# Fitting an antibody to a Mycobacteroides phage protein

The target is a small bacteriophage protein from Mycobacteroides, or possibly one domain of it. Its site spans several strands, neighboring loops and one side of a helix, mixing aromatic and positively charged side chains.

Target sequence: MSGEQISRAQARKSLEGPVYKVVSKYMRKGFKLTKGGHLYTIWCPCGGVGGKGWFSVNGTPNDADHHAQQIERFCRKCPKKPH

Starting antibody Fv: VH: QVQLVQSGAEVKKPGSSVKVSCKASGGTSLNYSIGWVRQAPGQGLEWVGSVFRLIGEPNYARKFQGRVTITADKSSNIAYMELTSLRFEDTAVYYCARSKFEVDGGYMYGASYYFDVWGQGTTVTVSS VL: QSALTQPPSASGSPGQSVTISCTGTYNDVGVYNAISWYQQHAGKVPKLMIFEDNKRPSGVPDRFSGSKSGNTASLTVSGLQAEDEADYYCSSIEPYSFRVVFGGGTKLTVL

Predicted complex (target, then binder):
């Protein structure tokens, strides 16, 4: 599994609406989305504290609104500065 | 309290396969990965691959892609590494090691990859 | 080949300090290089000494410290003791692929 980078256009096709909305929002802020195997990973542009700057993303979760909230919570914790 | 206990030493011929087991005891969480790290005589540490216990998804070093299979049995807390088409240079001590990660509602996040618990090692000797 | 470069050897006398470097080669590696350090005595299993760049597991003496600046991490062993003679490896992940990388190792000799 190699972690292929995913564009916002690709994400629009692959992620359910609520998940795409939050992922796209943070990709515009410099977050990266990658795919490996069955799951996606969203990466904080600053790398996070101690390398903790990534979160797994399910493109078709059982509860897309709840998963979108989880992603939002992770992305908000990403330190914007100082890095 | 967490211990990793590996299967015993193996002597194998070139071209054969080996399957090493690694049993975790003292912890019951699936919020970790099991990594396999080998060390040839007189050489450094080399990562072979890892498996995330929660989803069973493996990840392999490019060098081993195509001849290694790493699996985890959720019910028994045992992980396996199988290496096929053995060569003399595969002679090494094979360690399993644990790396923890954090989970939010069943989804992994934020873990630094470091190996905090190591198995005792399994010597694999490839000789004719 | 290792993407993390370490000197092959280092040495110091008892009571001195020694620093072992670990340098990454990838452009984005510095922000995702949560570096860990492992000690390995001859014939023994590796032991985690430093994780997340500068944190010590319980039971590791505070004379072992880690730091990171840019793409270079450093392990400093102060108050050097004979028992510190061992091989030392740095490690991190390759971004986006989650592949683990080890440095080539540094043999620390206590003179």
């Amino acid at each position: 599994m190699s972690g292929e980078q995913i564009s916002r256009a690709q994400a629009r096709k692959s992620l359910e609406g609520p998940v795409y909305k939050v992922v796209s929002k943070y990709m515009r802020k410099g977050f990266k989305l990658t795919k490996g195997g069955h799951l996606y990973t969203i990466w904080c542009p600053c790398g996070g504290v101690g390398g903790k700057g990534w979160f797994s993303v399910n493109g078709t979760p059982n509860d897309a609104d709840h998963h979108a909230q989880q992603i939002e919570r992770f992305c908000r914790k990403c330190p914007k500065k100082p890095h | 309290q967490v211990q990793l206990v590996q299967s015993g030493a193996e002597v194998k011929k070139p071209g054969s396969s080996v399957k090493v087991s690694c049993k975790a005891s003292g912890g019951t969480s699936l919020n970790y990965s099991i990594g396999w790290v080998r060390q040839a005589p007189g050489q450094g540490l080399e990562w072979v691959g890892s498996v995330f216990r929660l989803i069973g998804e493996p990840n392999y070093a490019r060098k081993f892609q195509g001849r290694v299979t790493i699996t985890a049995d959720k019910s028994s807390n045992i992980a396996y590494m199988e290496l096929t088409s053995l060569r003399f240079e595969d002679t090494a001590v094979y360690y399993c090691a644990r790396s923890k990660f954090e989970v939010d509602g069943g989804y992994m996040y934020g873990a630094s990859y470091y190996f905090d618990v190591w198995g005792q090692g399994t010597t694999v000797t490839v000789s004719s | 080949q290792s993407a993390l470069t370490q000197p092959p050897s280092a040495s110091g006398s008892p009571g001195q300090s020694v620093t072992i470097s670990c340098t990454g080669t990838y452009n984005d590696v510095g922000v995702y290089n949560a570096i860990s350090w492992y000690q390995q005595h001859a014939g023994k299993v590796p032991k985690l000494m430093i994780f997340e760049d500068n944190k010590r597991p319980s039971g590791v003496p505070d004379r072992f410290s880690g730091s990171k600046s840019g793409n270079t991490a450093s392990l400093t062993v102060s108050g050097l003791q004979a028992e510190d003679e061992a091989d030392y490896y740095c490690s991190s992940i390759e971004p986006y692929s989650f592949r683990v990388v080890f440095g080539g190792g540094t043999k620390l000799t206590v003179l």

H: and L: mark the antibody's heavy and light chains, each numbered sequentially, and unprefixed residues belong to the target. The structures were modeled, so every effect on binding described here is a prediction. Each candidate was built from and compared with the baseline, the best design up to that point.

## The light chain and its surroundings

The first candidate combined L:Tyr32Leu, L:Glu52Tyr and L:Pro95Ala. The tyrosine had rested against Trp43 and Gly47 and hydrogen-bonded to the Cys44 backbone, the glutamate had formed a salt bridge with Lys52, and the proline had grazed Trp43. The result was a large predicted loss, with no reliable pose. Removing two polar links at once may explain it.

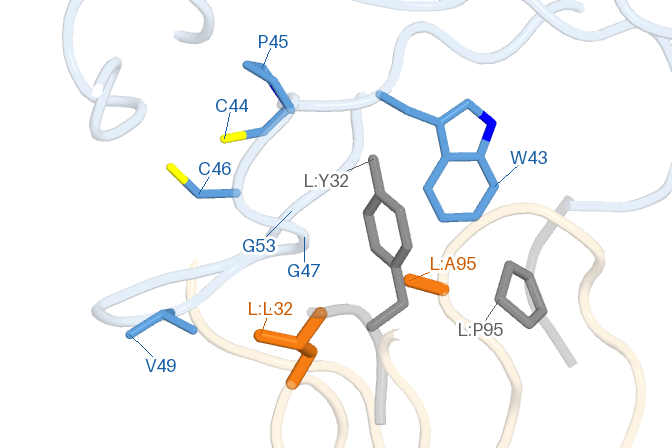
L:Tyr32Leu and L:Pro95Ala near Trp43 and Cys44, with old side chains gray, new ones orange and target residues blue. Each close-up shows one of several predicted models, with close polar atoms joined by dashes; only those that persist from model to model count as bonds in the text.

L:Glu52Ile changed only the CDR-L2 partner of Lys52. It was far inferior by the score and could not be placed with confidence. Isoleucine cannot pair with a charge, which suggests that the salt bridge mattered.

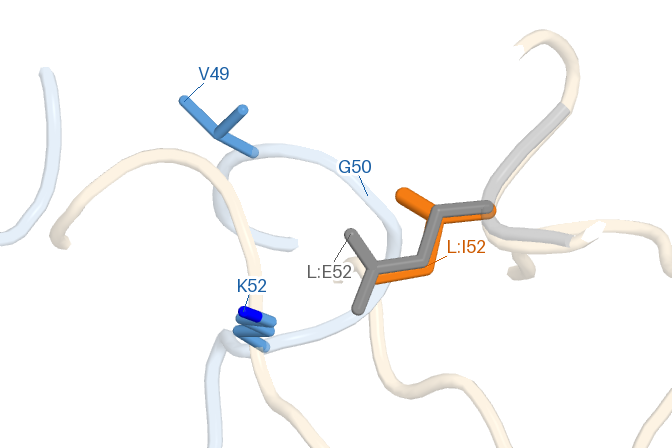
L:Glu52Ile near Val49 and Lys52, overlaid on the baseline pose.

Next came H:Ile55Ser, H:Tyr109Trp and L:Phe98Leu. The isoleucine had brushed Leu39, the tyrosine had leaned on Phe55, and the phenylalanine had nestled among Thr41, Trp43 and Trp54. The predicted effect was negative, and the pose uncertain. Reshaping two aromatic contacts may have spoiled the fit, though no single change could be blamed.

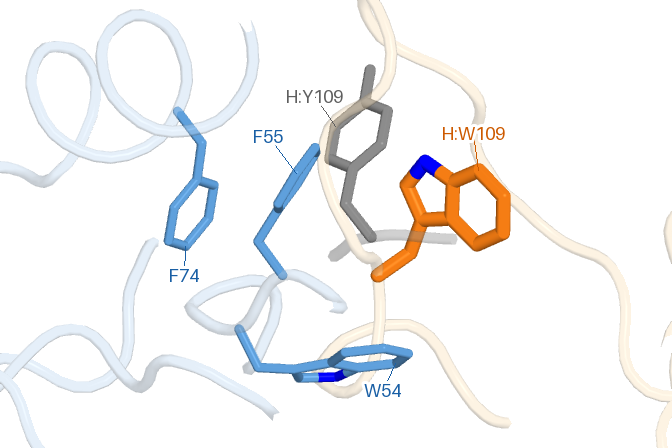
H:Tyr109Trp near Trp54, Phe55 and Phe74, overlaid on the baseline pose.

L:Asn33Val altered a CDR-L1 residue with no steady hold on the target. It brought a large predicted loss and no dependable pose, which the contacts did not explain.

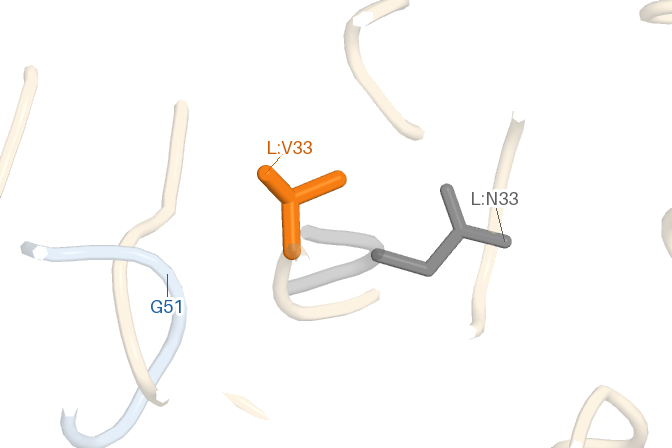
L:Asn33Val near Gly51, overlaid on the baseline pose.

## Around Trp54 and Trp43

H:Ala111Ser added a hydroxyl where CDR-H3 skimmed Gly51 and Trp54. The score was essentially unchanged, so the baseline stayed. Serine kept the same faint contacts, apparently fitting without finding a useful partner.

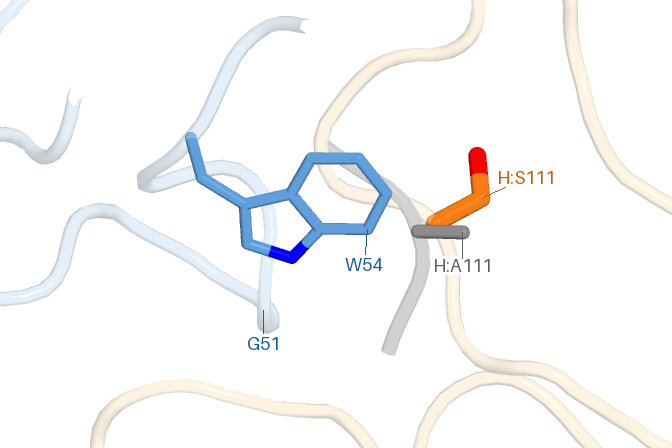
H:Ala111Ser beside Gly51 and Trp54.

Another candidate joined H:Gly105Leu and L:Ser97Thr with L:Phe98Leu. The glycine had lain lightly against Gln70, the serine near the target's first three residues, and the phenylalanine against Thr41 and both tryptophans. This set was far inferior by the score and had no trustworthy pose. Leucine at L:98 had now featured in two losses, but never alone.

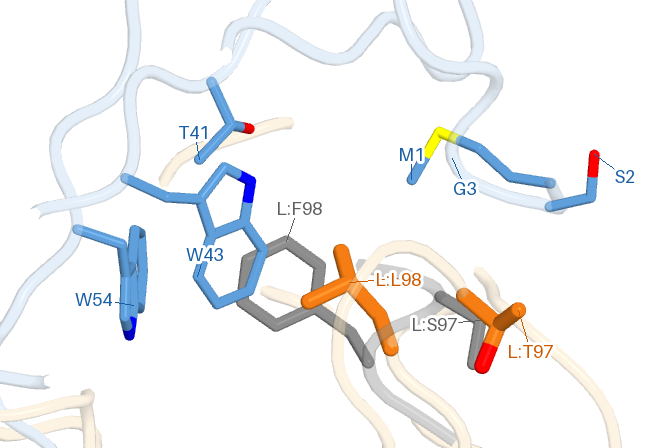
L:Phe98Leu and L:Ser97Thr near Ser2, Trp43 and Trp54, overlaid on the baseline pose.

L:Tyr96Leu removed the CDR-L3 ring lying against Lys32, Thr34 and Trp43. A large predicted loss followed, and the pose became unreliable. Tyrosine offers a flat face to lysine and tryptophan side chains, along with a hydroxyl, and leucine probably could not stand in for those features.

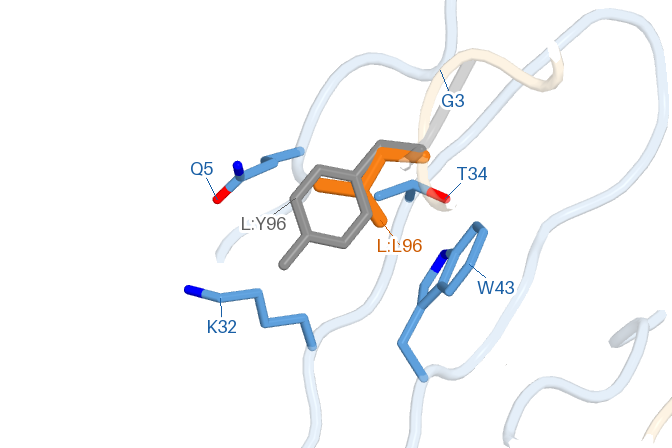
L:Tyr96Leu near Lys32, Thr34 and Trp43, overlaid on the baseline pose.

L:Phe98Glu put a charge in place of the ring touching Thr41, Trp43 and Trp54. The predicted effect was neutral, and the change was not kept. Glutamate hydrogen-bonded to Thr41 and still met Trp43. The pose shifted, adding backbone bonds from H:Tyr109 to Ser56 and from L:Val31 to Gly48, while H:Tyr107 and H:Met108 lost some packing. These exchanges may have roughly canceled.

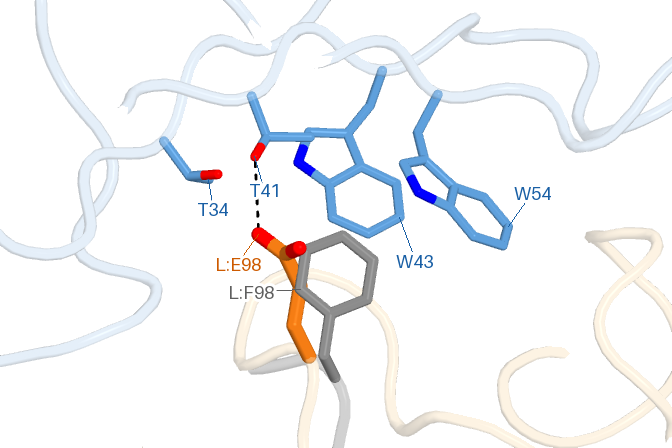
L:Phe98Glu among Thr41, Trp43 and Trp54.

L:Val31His, L:Tyr32Phe and L:Tyr96Gly came together. The valine had touched Cys46 and Gly47, L:Tyr32 had bonded to the Cys44 backbone, and L:Tyr96 had covered Lys32, Thr34 and Trp43. The predicted effect was strongly negative, leaving no credible pose. Losing the L:96 ring may have sufficed, given the leucine result.

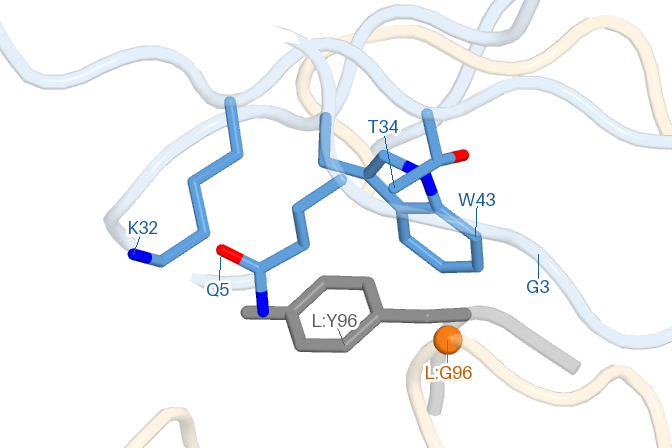
L:Tyr96Gly near Lys32, Thr34 and Trp43, overlaid on the baseline pose.

## CDR-H3 along the strand and helix

The next candidate carried H:Lys100Glu, H:Gly105Asp and H:Ala111Ser. The lysine had made no lasting target contact, while the glycine had only grazed Gln70, and the alanine Gly51 and Trp54. This was a large predicted gain, and all three changes entered the baseline.

H:Asp105 hydrogen-bonded to His66, H:Ser111 settled against Gly51, and H:Glu100 still had no steady partner. H:Phe52 and H:Ser112 gained contacts with Trp54, while L:Tyr32 let go of Trp43 and Cys44, and L:Tyr96 of Thr34. A more negative loop plausibly suited this lysine- and arginine-rich target. The serine had been neutral alone, but neither acidic change was isolated, so the credit belonged to the set.

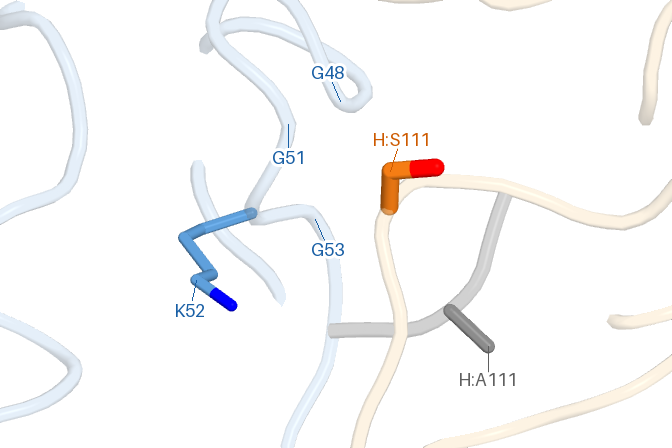
H:Ala111Ser near Gly51 and Lys52, with the earlier binder overlaid on the new pose.

H:Gly110Leu placed a side chain where the loop's backbone paired with that of Gly53 and Trp54. It proved far inferior by the score. Leucine touched Trp54 and kept a hydrogen bond to it, but the Gly53 bond disappeared, as did the bond from H:Ser112 to Trp54. Glycine probably allowed a close approach that extra bulk obstructed.

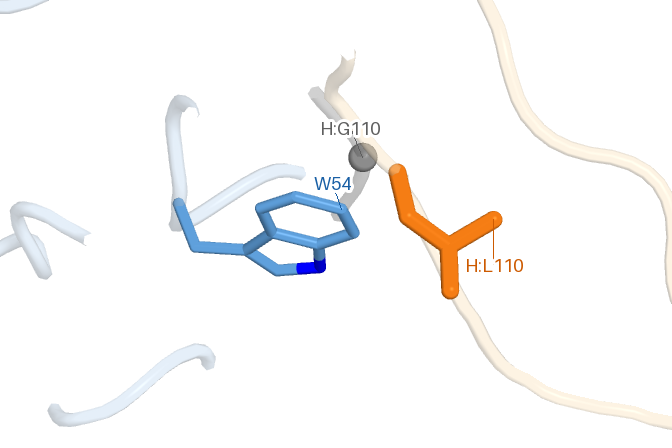
H:Gly110Leu beside Trp54.

H:Asp105Ile, L:Tyr32Gly and L:Tyr96Phe altered the residues contacting, respectively, His66, Pro45, and Lys32 with Trp43. The outcome was a large predicted loss without a convincing pose. Isoleucine could not keep the His66 hydrogen bond, but the loss of a ring at L:32 or a hydroxyl at L:96 might also have contributed.

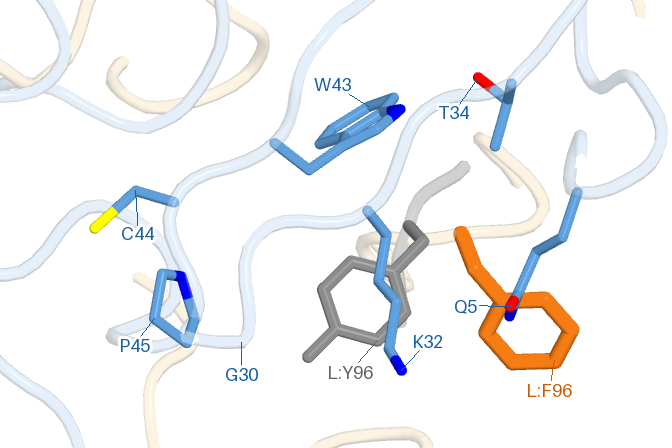
L:Tyr96Phe near Lys32 and Trp43, overlaid on the baseline pose.

H:Tyr107Thr, L:Val31Ser and L:Tyr96Glu followed. H:Tyr107 had sat among Phe55, Asn58, His67 and Gln70, and L:Tyr96 against Lys32 and Trp43, while the valine no longer had a steady contact. The predicted effect was strongly negative. In a different pose, the threonine merely brushed Lys29, the serine the loop around Gly48, and the glutamate Trp54. Removing both rings likely unmoored the antibody.

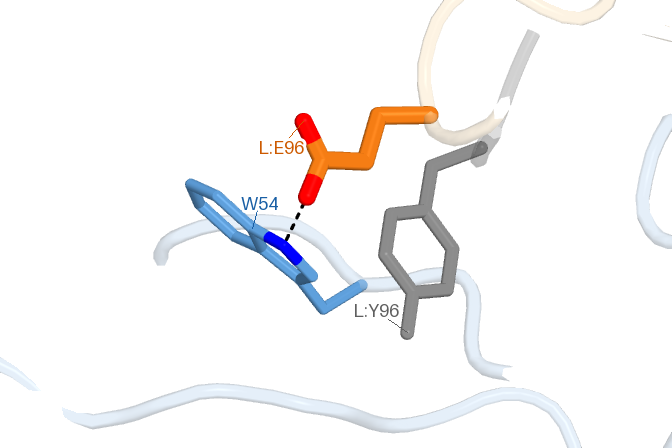
L:Tyr96Glu near Trp54, with the earlier binder overlaid on the new pose.

## The target's N-terminus and nearby surfaces

One candidate combined H:Asn59Trp, H:Ser111Ala and L:Arg99Thr. The asparagine had hydrogen-bonded to Ser2, which the arginine also touched, and the serine had rested on Gly51. The score hardly moved, and the baseline stood. Tryptophan met Met1, threonine took up a bond to Ser2, and alanine made only light contacts from Gly51 to Trp54. The N-terminus seemed to accept alternative partners.

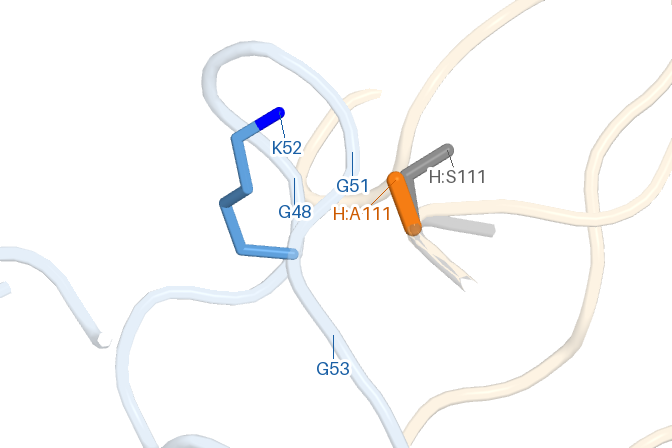
H:Ser111Ala near Gly51, Lys52 and Gly53.

H:Glu57Asp, H:Gly110Phe and L:Ser97Lys were applied together. The glutamate had bonded to the backbone of Gly37 and His38, the glycine to that of Gly53 and Trp54, and the serine had skimmed Ser2 and Trp43. The candidate was far inferior by the score, with an unresolved pose. Bulk at H:110 was again a suspect, though aspartate's shorter reach or lysine's positive charge could have mattered.

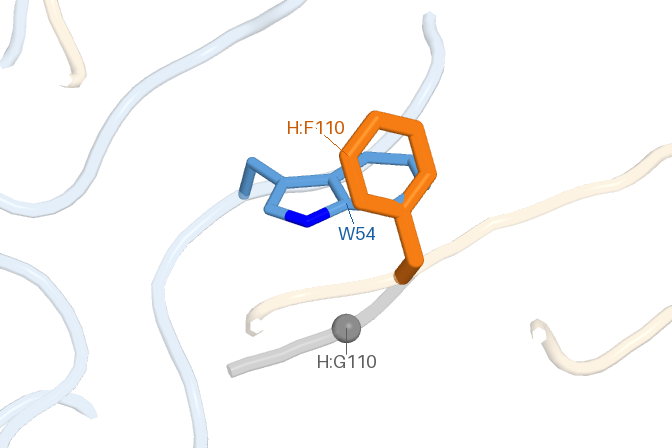
H:Gly110Phe near Trp54, overlaid on the baseline pose.

L:Asn33Val returned on the current baseline, where the asparagine lightly touched Gly47. This time it gave a predicted gain and was carried forward. Valine also just grazed Gly47, but H:Glu57 and H:Met108 gained contacts with Met1, and L:Tyr32 traded Pro45 for His83, while L:Arg99 left Ser2. The benefit was probably indirect and dependent on the CDR-H3 changes, which were all that distinguished this attempt from the earlier one.

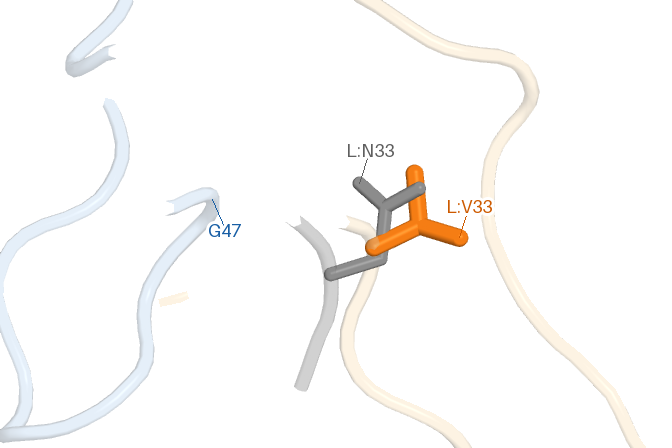
L:Asn33Val beside Gly47.

H:Tyr107Val shrank the side chain spanning Phe55, Asn58, His67 and Gln70. The predicted effect was negative, so tyrosine stayed. Valine reached only Phe55 and Ser56, and although new contacts formed elsewhere, H:Phe52 and H:Glu57 lost Met1. It was probably too short to bridge strand and helix.

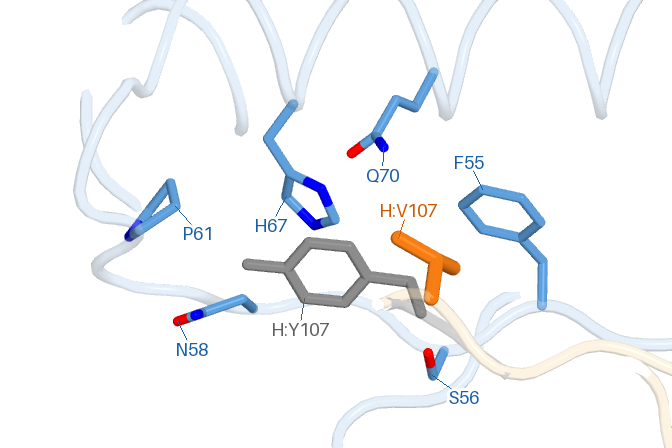
H:Tyr107Val near Phe55, Ser56, His67 and Gln70.

## The interface as a whole

The best design carried H:Lys100Glu, H:Gly105Asp, H:Ala111Ser and L:Asn33Val. It was far superior to the start by the score, with a confidently modeled interface.

Its sequence: VH: QVQLVQSGAEVKKPGSSVKVSCKASGGTSLNYSIGWVRQAPGQGLEWVGSVFRLIGEPNYARKFQGRVTITADKSSNIAYMELTSLRFEDTAVYYCARSEFEVDDGYMYGSSYYFDVWGQGTTVTVSS VL: QSALTQPPSASGSPGQSVTISCTGTYNDVGVYVAISWYQQHAGKVPKLMIFEDNKRPSGVPDRFSGSKSGNTASLTVSGLQAEDEADYYCSSIEPYSFRVVFGGGTKLTVL

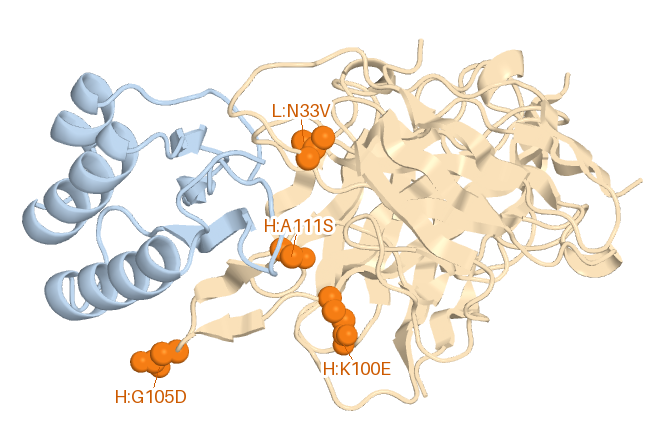
The final complex, with the target pale blue, the antibody pale orange and side chains differing from the start as orange spheres.

The predictions favor a CDR-H3 that hugs the target's Gly53 to Ser56 strand through backbone bonds from H:Met108 and H:Gly110, with glycine leaving room at H:110. They favor tyrosine at H:107 between Phe55 and the helix, tyrosine at L:96 against Lys32 and Trp43, and glutamate at L:52, which faced Lys52 in the starting design. An acidic CDR-H3 also appears to suit the site: H:Asp104 paired with Arg73 and H:Asp105 with His66, although their individual worth was not established.

There was more freedom at H:111, which took alanine or serine, and at L:98, which took phenylalanine or glutamate. Valine at L:33 was favored only alongside the revised CDR-H3. The predictions argue against bulk at H:110, smaller nonaromatic replacements for the two anchoring tyrosines, and a hydrophobic residue at L:52.